# Side-chain replacements in a minibinder for the exodeoxyribonuclease 7 small subunit

The target is the exodeoxyribonuclease 7 small subunit.

Target sequence: MRAPKSFEDGMARLETILSQMQSEETTLSESVKLYAEAASLMEYCHAALEKASLQMEEIDAARSEKADPEAEE

Starting minibinder sequence: MRRVIRILIRLALSTVSLLRKLPNTLKLRKKYGGTKAIVKAEKSVAKKLTNTMKKNAKIAKKVLKKGLKEEAEEKKRNQ

Predicted complex (target, then binder):
Amino acid sequence: MRAPKSFEDGMARLETILSQMQSEETTLSESVKLYAEAASLMEYCHAALEKASLQMEEIDAARSEKADPEAEE
Amino acid sequence: MRRVIRILIRLALSTVSLLRKLPNTLKLRKKYGGTKAIVKAEKSVAKKLTNTMKKNAKIAKKVLKKGLKEEAEEKKRNQ
């Protein structure tokens, strides 16, 4: 499985995989492979969002610690 | 057989639903800042996502093991 390029890419590929799994032509063997790929994409997307959340918290905390860039007001 | 496929689809849809919600919460935080209410909402969705993925991983493992076992037994009877 190739790595997603971004969160949006991972979500788009997830939606495609789910559509393929819903097809009546998909066998159990194919569905297992599709779900394994979907699971990897879900982990990637989750990690990407978790990283974004942590980065935003770190930015907010760093700005508070650096004190007053506008102290003259 | 199709029960396994339907269960796997349901598990994935529940996770994807939460994956869609969290970016919207982060966009609000980025746009309006990290107010107490926005941060609490983001953390609630993030916690639900993590818990749902853990639960779904356990269910998927069990369902796949049972489904593959049943398929193998069916092949034996047909041979």
């Amino acid at each position: 499985m190739r790595a997603p390029k971004s969160f949006e890419d991972g979500m788009a590929r997830l939606e495609t995989i789910l559509s393929q799994m819903q097809s009546e032509e998909t066998t159990l063997s194919e569905s297992v492979k599709l779900y394994a790929e979907a699971a990897s994409l879900m982990e990637y997307c989750h990690a990407a969002l978790e990283k974004a959340s942590l980065q935003m918290e770190e930015i907010d905390a760093a700005r508070s610690e650096k004190a007053d860039p506008e102290a003259e007001e | 057989m199709r029960r396994v496929i339907r269960i796997l689809i349901r598990l994935a849809l529940s996770t994807v639903s939460l994956l869609r919600k969290l970016p919207n919460t982060l966009k609000l935080r980025k746009k309006y800042g990290g107010t107490k209410a926005i941060v609490k909402a983001e953390k609630s969705v993030a916690k639900k996502l993590t818990n749902t993925m853990k639960k779904n991983a356990k269910i998927a493992k069990k369902v796949l093991k049972k489904g593959l076992k049943e398929e193998a037994e069916e092949k034996k009877r047909n041979q």

All structures and binding outcomes described here are predicted by computation, and none has been measured.

## Pro23→Ala

Problem: Pro23, in the binder's first helix, rests against the target's Phe7 and Leu49. How does an alanine variant compare with the starting design?

Solution: The modelled interaction gets stronger, and this variant becomes the incumbent, the best design so far and the basis for the next replacement. Ala23 keeps both contacts, and binder Leu26 now also reaches the target's Leu49. Proline cannot donate a backbone hydrogen bond, so alanine probably lets the helix sit more regularly against the target.

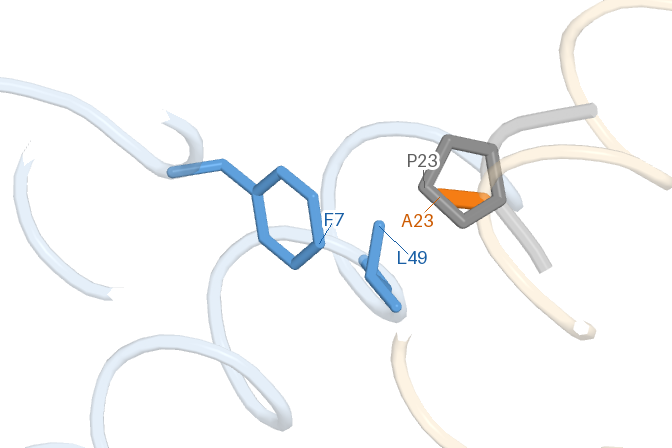
Pro23→Ala beside target Phe7 and Leu49, with the old side chain in gray, the new one in orange and target residues in blue. Each close-up shows one of several predicted models, with close polar atoms joined by dashes; the description keeps to bonds found in a majority of the models.

## Met53→Trp

Problem: Met53, in the binder's second helix, lies against the target's Met42, Glu43 and His46. What does tryptophan do here?

Solution: It weakens the modelled interaction, so methionine stays. Trp53 still meets Met42 and Glu43 but loses His46. The rigid ring may be unable to settle against the histidine as a flexible methionine can.

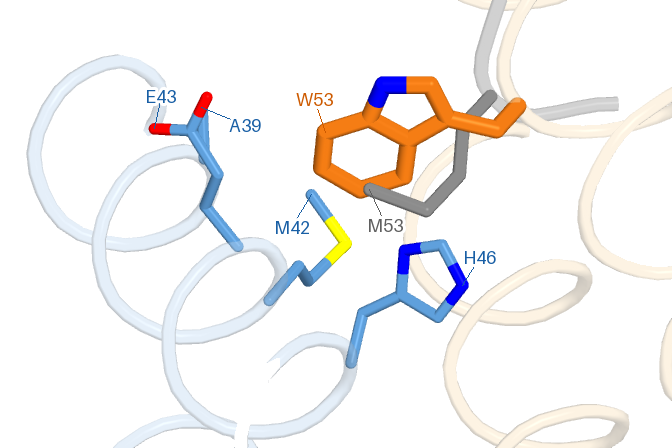
Met53→Trp with target Ala39, Met42, Glu43 and His46.

## Glu71→Asp

Problem: Glu71, late in the binder's second helix, touches the target's Leu28. What follows from shortening it to aspartate?

Solution: The modelled interaction is about as strong as before, and the incumbent stands. Asp71 has no consistent target contact, which suggests that the glutamate's contact contributes little.

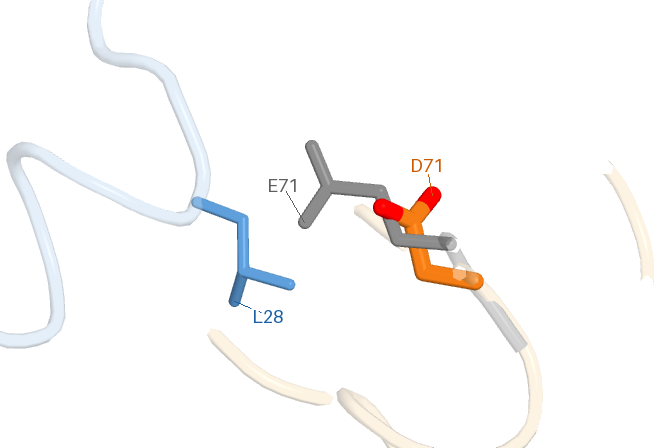
Glu71→Asp near target Leu28.

## Leu19→Lys

Problem: Leu19, in the binder's first helix, nestles among the target's Met11, Met42, Cys45 and His46. How does lysine fare in its place?

Solution: The modelled interaction gets far weaker, and leucine is retained. The variant cannot be placed reliably on the target, so its contacts are unknown. The likely cause is the cost of burying a charge in a largely nonpolar pocket.

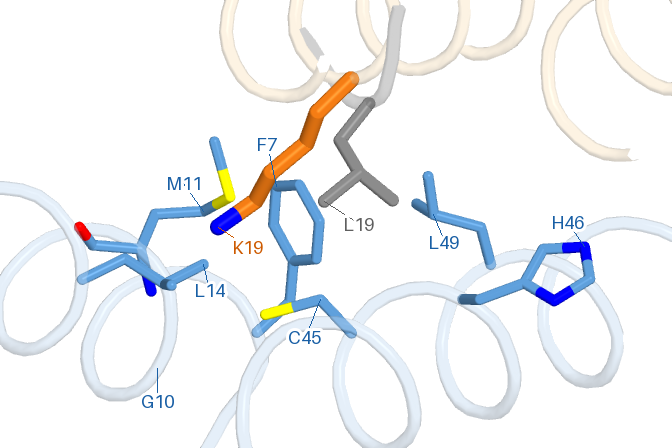
Leu19→Lys, overlaid on the incumbent's pose, with target Phe7, Gly10, Met11, Leu14, Cys45, His46 and Leu49.

## Arg20→Tyr

Problem: From the binder's first helix, Arg20 leans on the target's Met11 and forms a salt bridge with its Glu15. What happens with tyrosine?

Solution: Little changes in the strength of the modelled interaction, so arginine remains. Tyr20 keeps the Met11 contact and hydrogen-bonds to Glu15, while binder Val16 gains a contact with Met11. These gains plausibly offset the lost salt bridge.

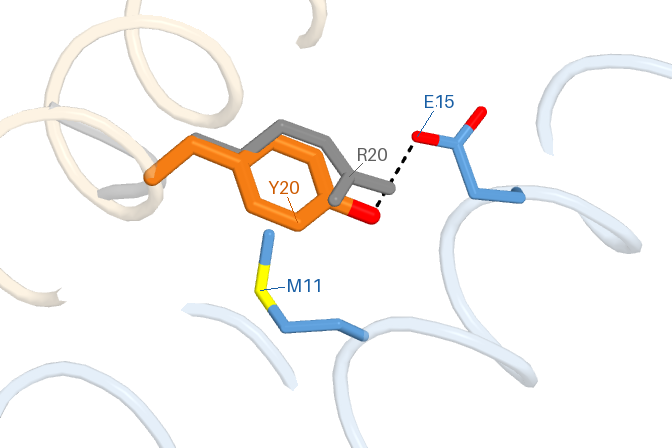
Arg20→Tyr beside target Met11 and Glu15.

## Arg2→Lys

Problem: Arg2, at the start of the binder's first helix, only grazes the target's Glu24 in the incumbent. Does a lysine there make a difference?

Solution: The modelled interaction holds steady, and the replacement is set aside. Lys2 makes a hydrogen bond to the Glu24 backbone. At the edge of the interface, where water competes for such bonds, it is probably worth little.

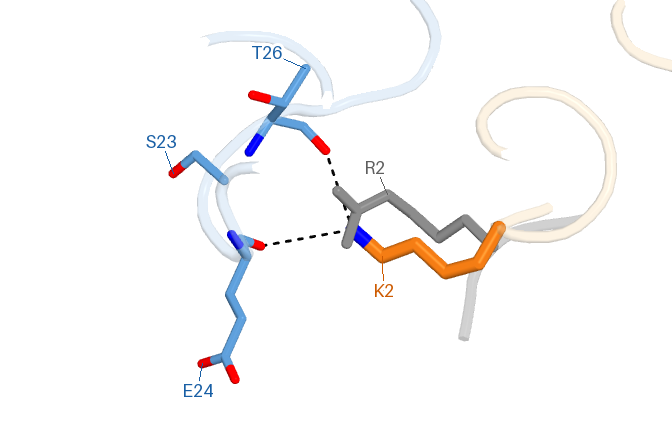
Arg2→Lys with target Ser23, Glu24 and Thr26.

## Leu13→Lys

Problem: Leu13, in the binder's first helix, sits against the target's Leu18. What is the effect of lysine at this position?

Solution: There is no appreciable shift in the modelled interaction, and leucine stays. Lys13 just brushes the target's Leu18 and Gln22. Presumably its charge can remain in water here, an escape that the enclosed position 19 would not offer.

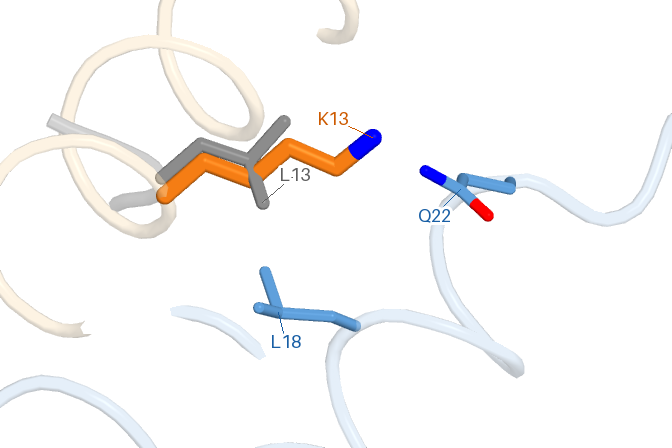
Leu13→Lys near target Leu18 and Gln22.

## Leu64→Ile

Problem: Leu64, in the binder's second helix, scarcely reaches the target's Val32. How does its isomer isoleucine compare?

Solution: Isoleucine strengthens the modelled interaction and joins Ala23 in the incumbent. Ile64 makes a full contact with Val32. Since the two isomers are equal in size, the gain likely comes from shape, with the branch nearer the backbone fitting the valine more closely.

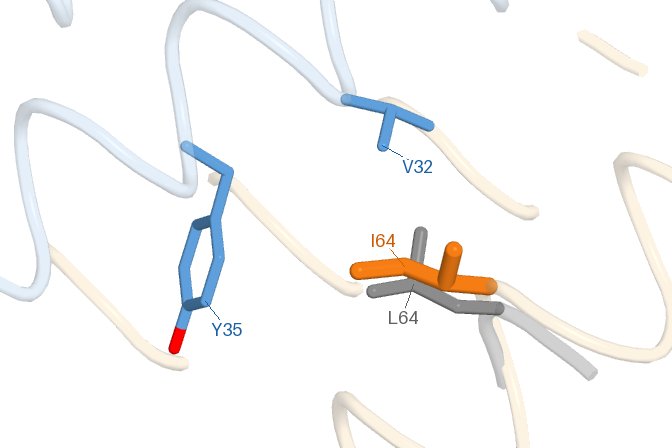
Leu64→Ile beside target Val32 and Tyr35.

## Ala12→Trp

Problem: Ala12, in the binder's first helix, touches the target's Leu18. What comes of putting tryptophan there?

Solution: The modelled interaction becomes weaker, and alanine is kept. Trp12 contacts the target's Leu14, Glu15, Leu18 and Met42 and hydrogen-bonds to the Leu14 backbone. Binder Ile9 gains target Leu18 and binder Leu11 gains target Tyr35, while binder Leu13 loses Leu18. This reshuffling suggests that fitting the ring between the helices costs more than the added contacts repay.

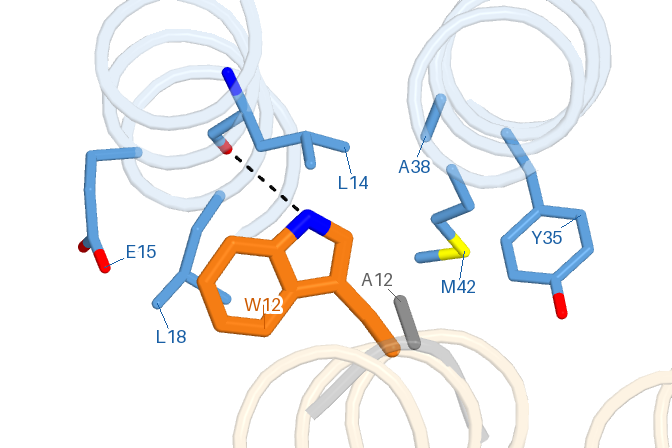
Ala12→Trp among target Leu14, Glu15, Leu18, Tyr35, Ala38 and Met42.

## Leu68→Trp

Problem: On the binder's second helix, Leu68 lies against the target's Leu28. How does a tryptophan variant perform?

Solution: Its modelled interaction is weaker than the incumbent's, so it is dropped. Trp68 leaves Leu28 for the target's Ser29 and Val32. The ring may be too large to reproduce the close fit between two leucines.

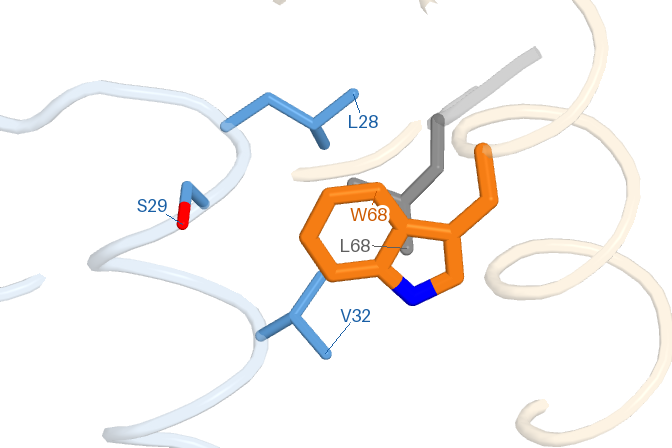
Leu68→Trp with target Leu28, Ser29 and Val32.

## Leu19→Phe

Problem: Binder Leu19 occupies the pocket formed by the target's Met11, Met42, Cys45 and His46. What if phenylalanine takes its place?

Solution: The modelled interaction stays roughly level, and leucine remains. Phe19 keeps those partners and adds the target's Phe7, Leu14 and Leu49, but binder Ala23 and Leu26 both lose Leu49. Gains and losses appear to cancel. Together with the lysine variant, this suggests that nonpolar character matters more here than exact size.

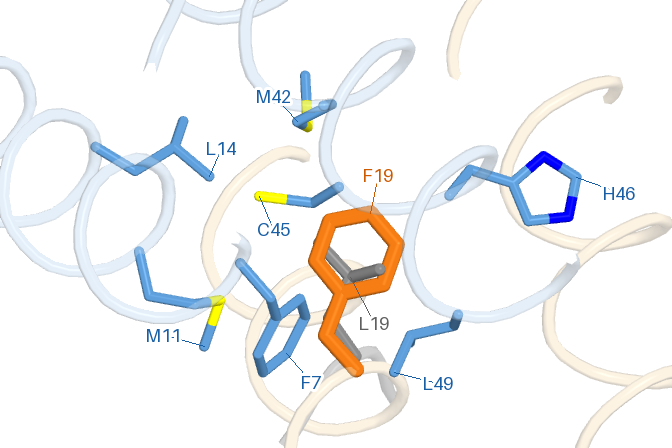
Leu19→Phe among target Phe7, Met11, Leu14, Met42, Cys45, His46 and Leu49.

## Glu71→Met

Problem: Binder Glu71 rests on the target's Leu28. What does an uncharged methionine do there?

Solution: It leaves the modelled interaction essentially unchanged and is not adopted. Met71 also touches Leu28. Neither losing this contact nor making it more hydrophobic has much effect, so the position seems peripheral.

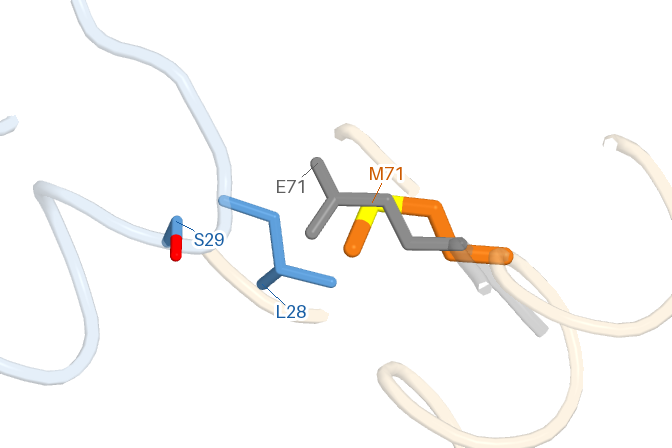
Glu71→Met near target Leu28 and Ser29.

## Arg29→Glu

Problem: Arg29, toward the end of the binder's first helix, lies along the target's Met56 and forms a salt bridge with its Asp60. What is the result with glutamate?

Solution: A much weaker modelled interaction rules this variant out. No dependable binding arrangement emerges from which to read contacts. Glutamate would put a negative charge near the target's Asp60 and Glu57, making repulsion the likely explanation.

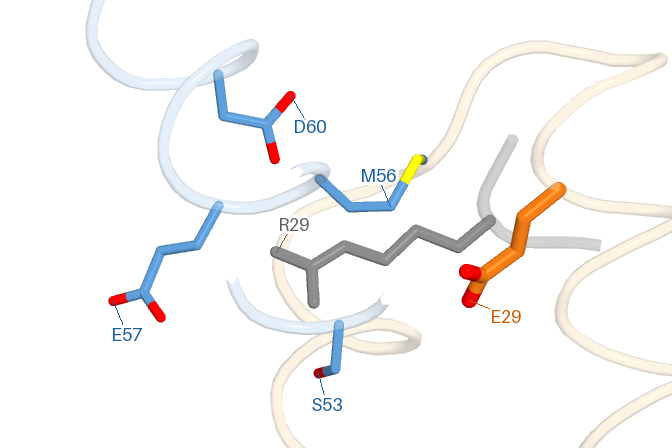
Arg29→Glu with target Ser53, Met56, Glu57 and Asp60.

## Met53→Ile

Problem: Binder Met53 spans the target's Met42, Glu43 and His46. How does the shorter, branched isoleucine fare?

Solution: The two give a similar modelled interaction, and methionine stays. Ile53 touches only His46. Tryptophan keeps the other two partners, loses this one and does worse, so His46 may be the partner that counts most, although tryptophan's bulk could also explain the difference.

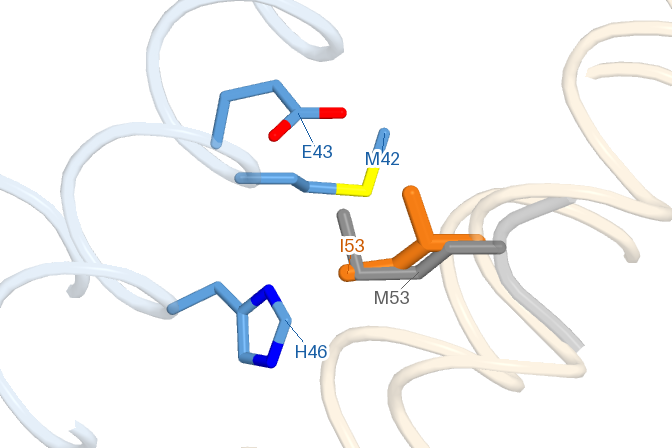
Met53→Ile beside target Met42, Glu43 and His46.

## Arg29→Phe

Problem: Binder Arg29 touches the target's Met56 and pairs with its Asp60. What happens when it becomes phenylalanine?

Solution: The modelled interaction is neither clearly stronger nor weaker, so the incumbent keeps arginine. Phe29 lies against the target's Met56, Glu57 and Asp60, and binder Leu26 gains Met56. Packing can apparently stand in for the salt bridge. The glutamate result therefore probably reflects the added negative charge more than the missing positive one.

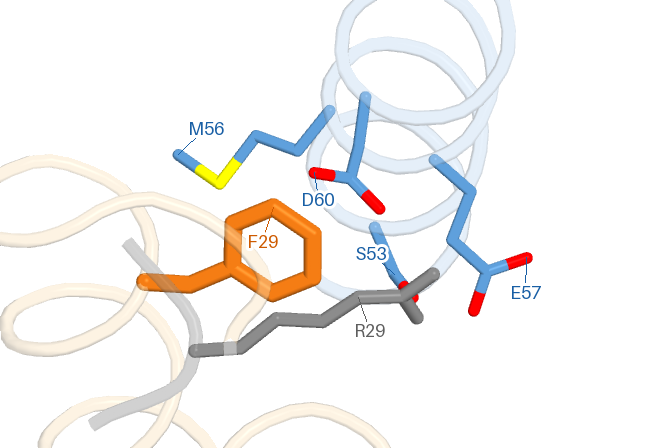
Arg29→Phe with target Ser53, Met56, Glu57 and Asp60.

## Leu49→Ser

Problem: The binder's own Leu49, in its second helix, presses against the target's His46. What does serine do in this spot?

Solution: With serine the modelled interaction gets weaker, and the replacement is discarded. Ser49 hardly reaches His46. A small polar side chain likely leaves uncovered part of the ring that leucine shields.

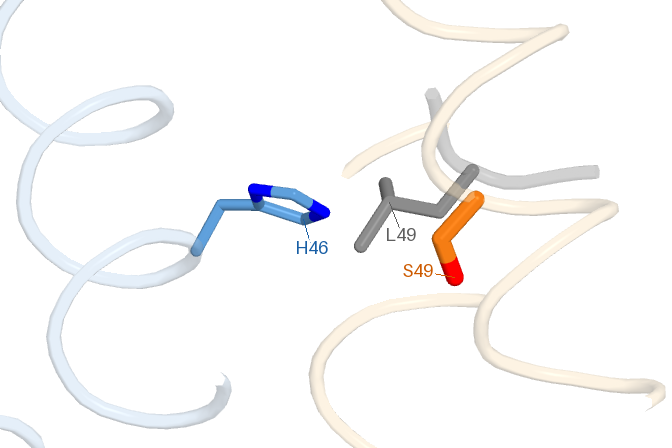
Binder Leu49→Ser beside target His46.

## Arg2→Gln

Problem: In the current incumbent's model, binder Arg2 hydrogen-bonds to the backbone of Ser23 and Thr26 in the target's loop. How does glutamine compare?

Solution: The modelled interaction remains much the same, and arginine is retained. Gln2 makes no lasting target contact, and binder Ile5 loses target Leu28. As with lysine, the inference is that hydrogen bonds to this loop add little.

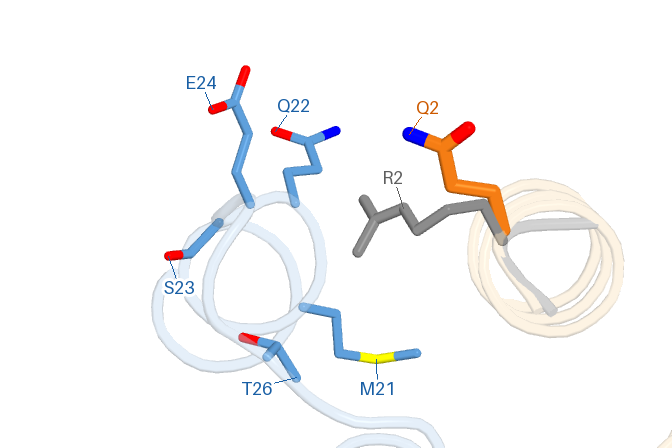
Arg2→Gln with target Met21, Gln22, Ser23, Glu24 and Thr26.

## Met1→Ser

Problem: Met1, just ahead of the binder's first helix, skims the target's Leu28. What is the effect of serine?

Solution: The modelled interaction grows stronger, and Ser1 enters the incumbent. It too only skims Leu28, so the contacts do not explain the gain. Serine often caps the start of a helix, which is one possible reason.

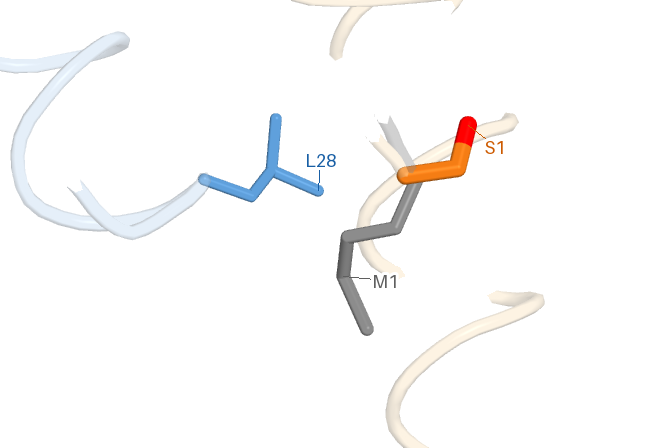
Met1→Ser near target Leu28.

## Thr50→Ser

Problem: Thr50, in the binder's second helix, makes only glancing contact with the target's His46 in the incumbent. What follows from trimming it to serine?

Solution: The modelled interaction is about the same, so threonine stays. Ser50 touches His46 just as lightly, suggesting that the threonine methyl group does little at the interface.

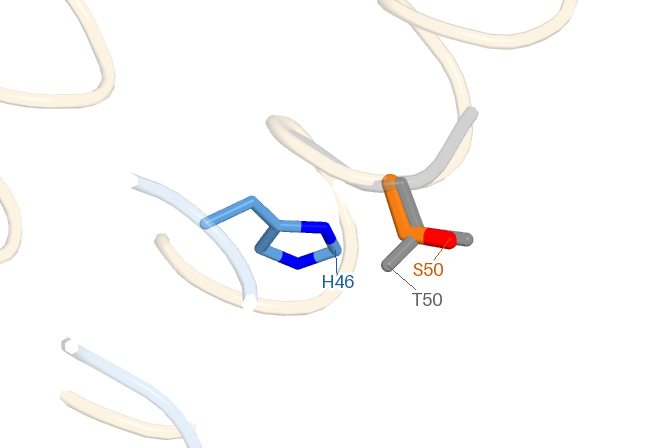
Thr50→Ser beside target His46.

## The resulting design

The best design overall carries Pro23→Ala, Leu64→Ile and Met1→Ser. Its modelled interaction is far stronger than that of the starting design, and its interface is predicted with confidence.

Final sequence: SRRVIRILIRLALSTVSLLRKLANTLKLRKKYGGTKAIVKAEKSVAKKLTNTMKKNAKIAKKVIKKGLKEEAEEKKRNQ

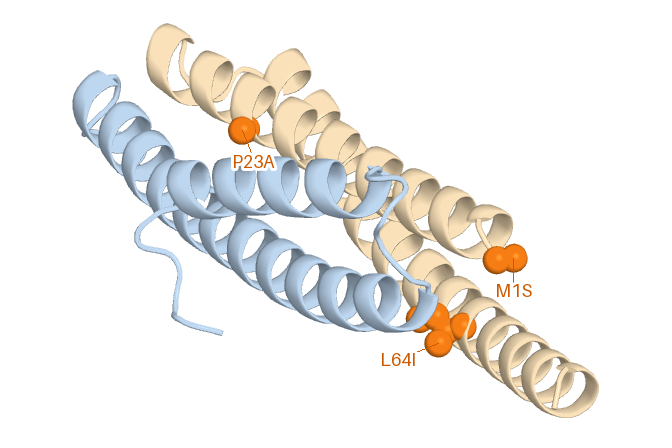
The whole final complex, with the target in pale blue, the binder in pale orange and the side chains that differ from the start as orange spheres.

## What this target wants from a binder

The predictions favor a largely nonpolar face spread over two helices. At its center, binder position 19 needs a hydrophobic side chain, leucine or phenylalanine, for the pocket lined by the target's Met11, Met42, Cys45 and His46. Alanine suits position 12, facing target Leu18, and position 23, facing target Phe7 and Leu49. Near the target's Met56 and Asp60, position 29 accepts arginine or phenylalanine.

On the second helix, the models prefer target His46 covered by leucine at binder position 49 and methionine or isoleucine at 53. They also favor binder Ile64 against target Val32 and binder Leu68 against target Leu28. Serine is preferred to methionine at the binder's N-terminus, while positions 2, 13, 20, 50 and 71 tolerate the replacements tried.

The predictions argue against lysine in the pocket at position 19, a negative charge at 29, proline at 23, serine at 49 and tryptophan at 12, 53 or 68. They favor a side chain that fits its site over one that simply touches more of the target.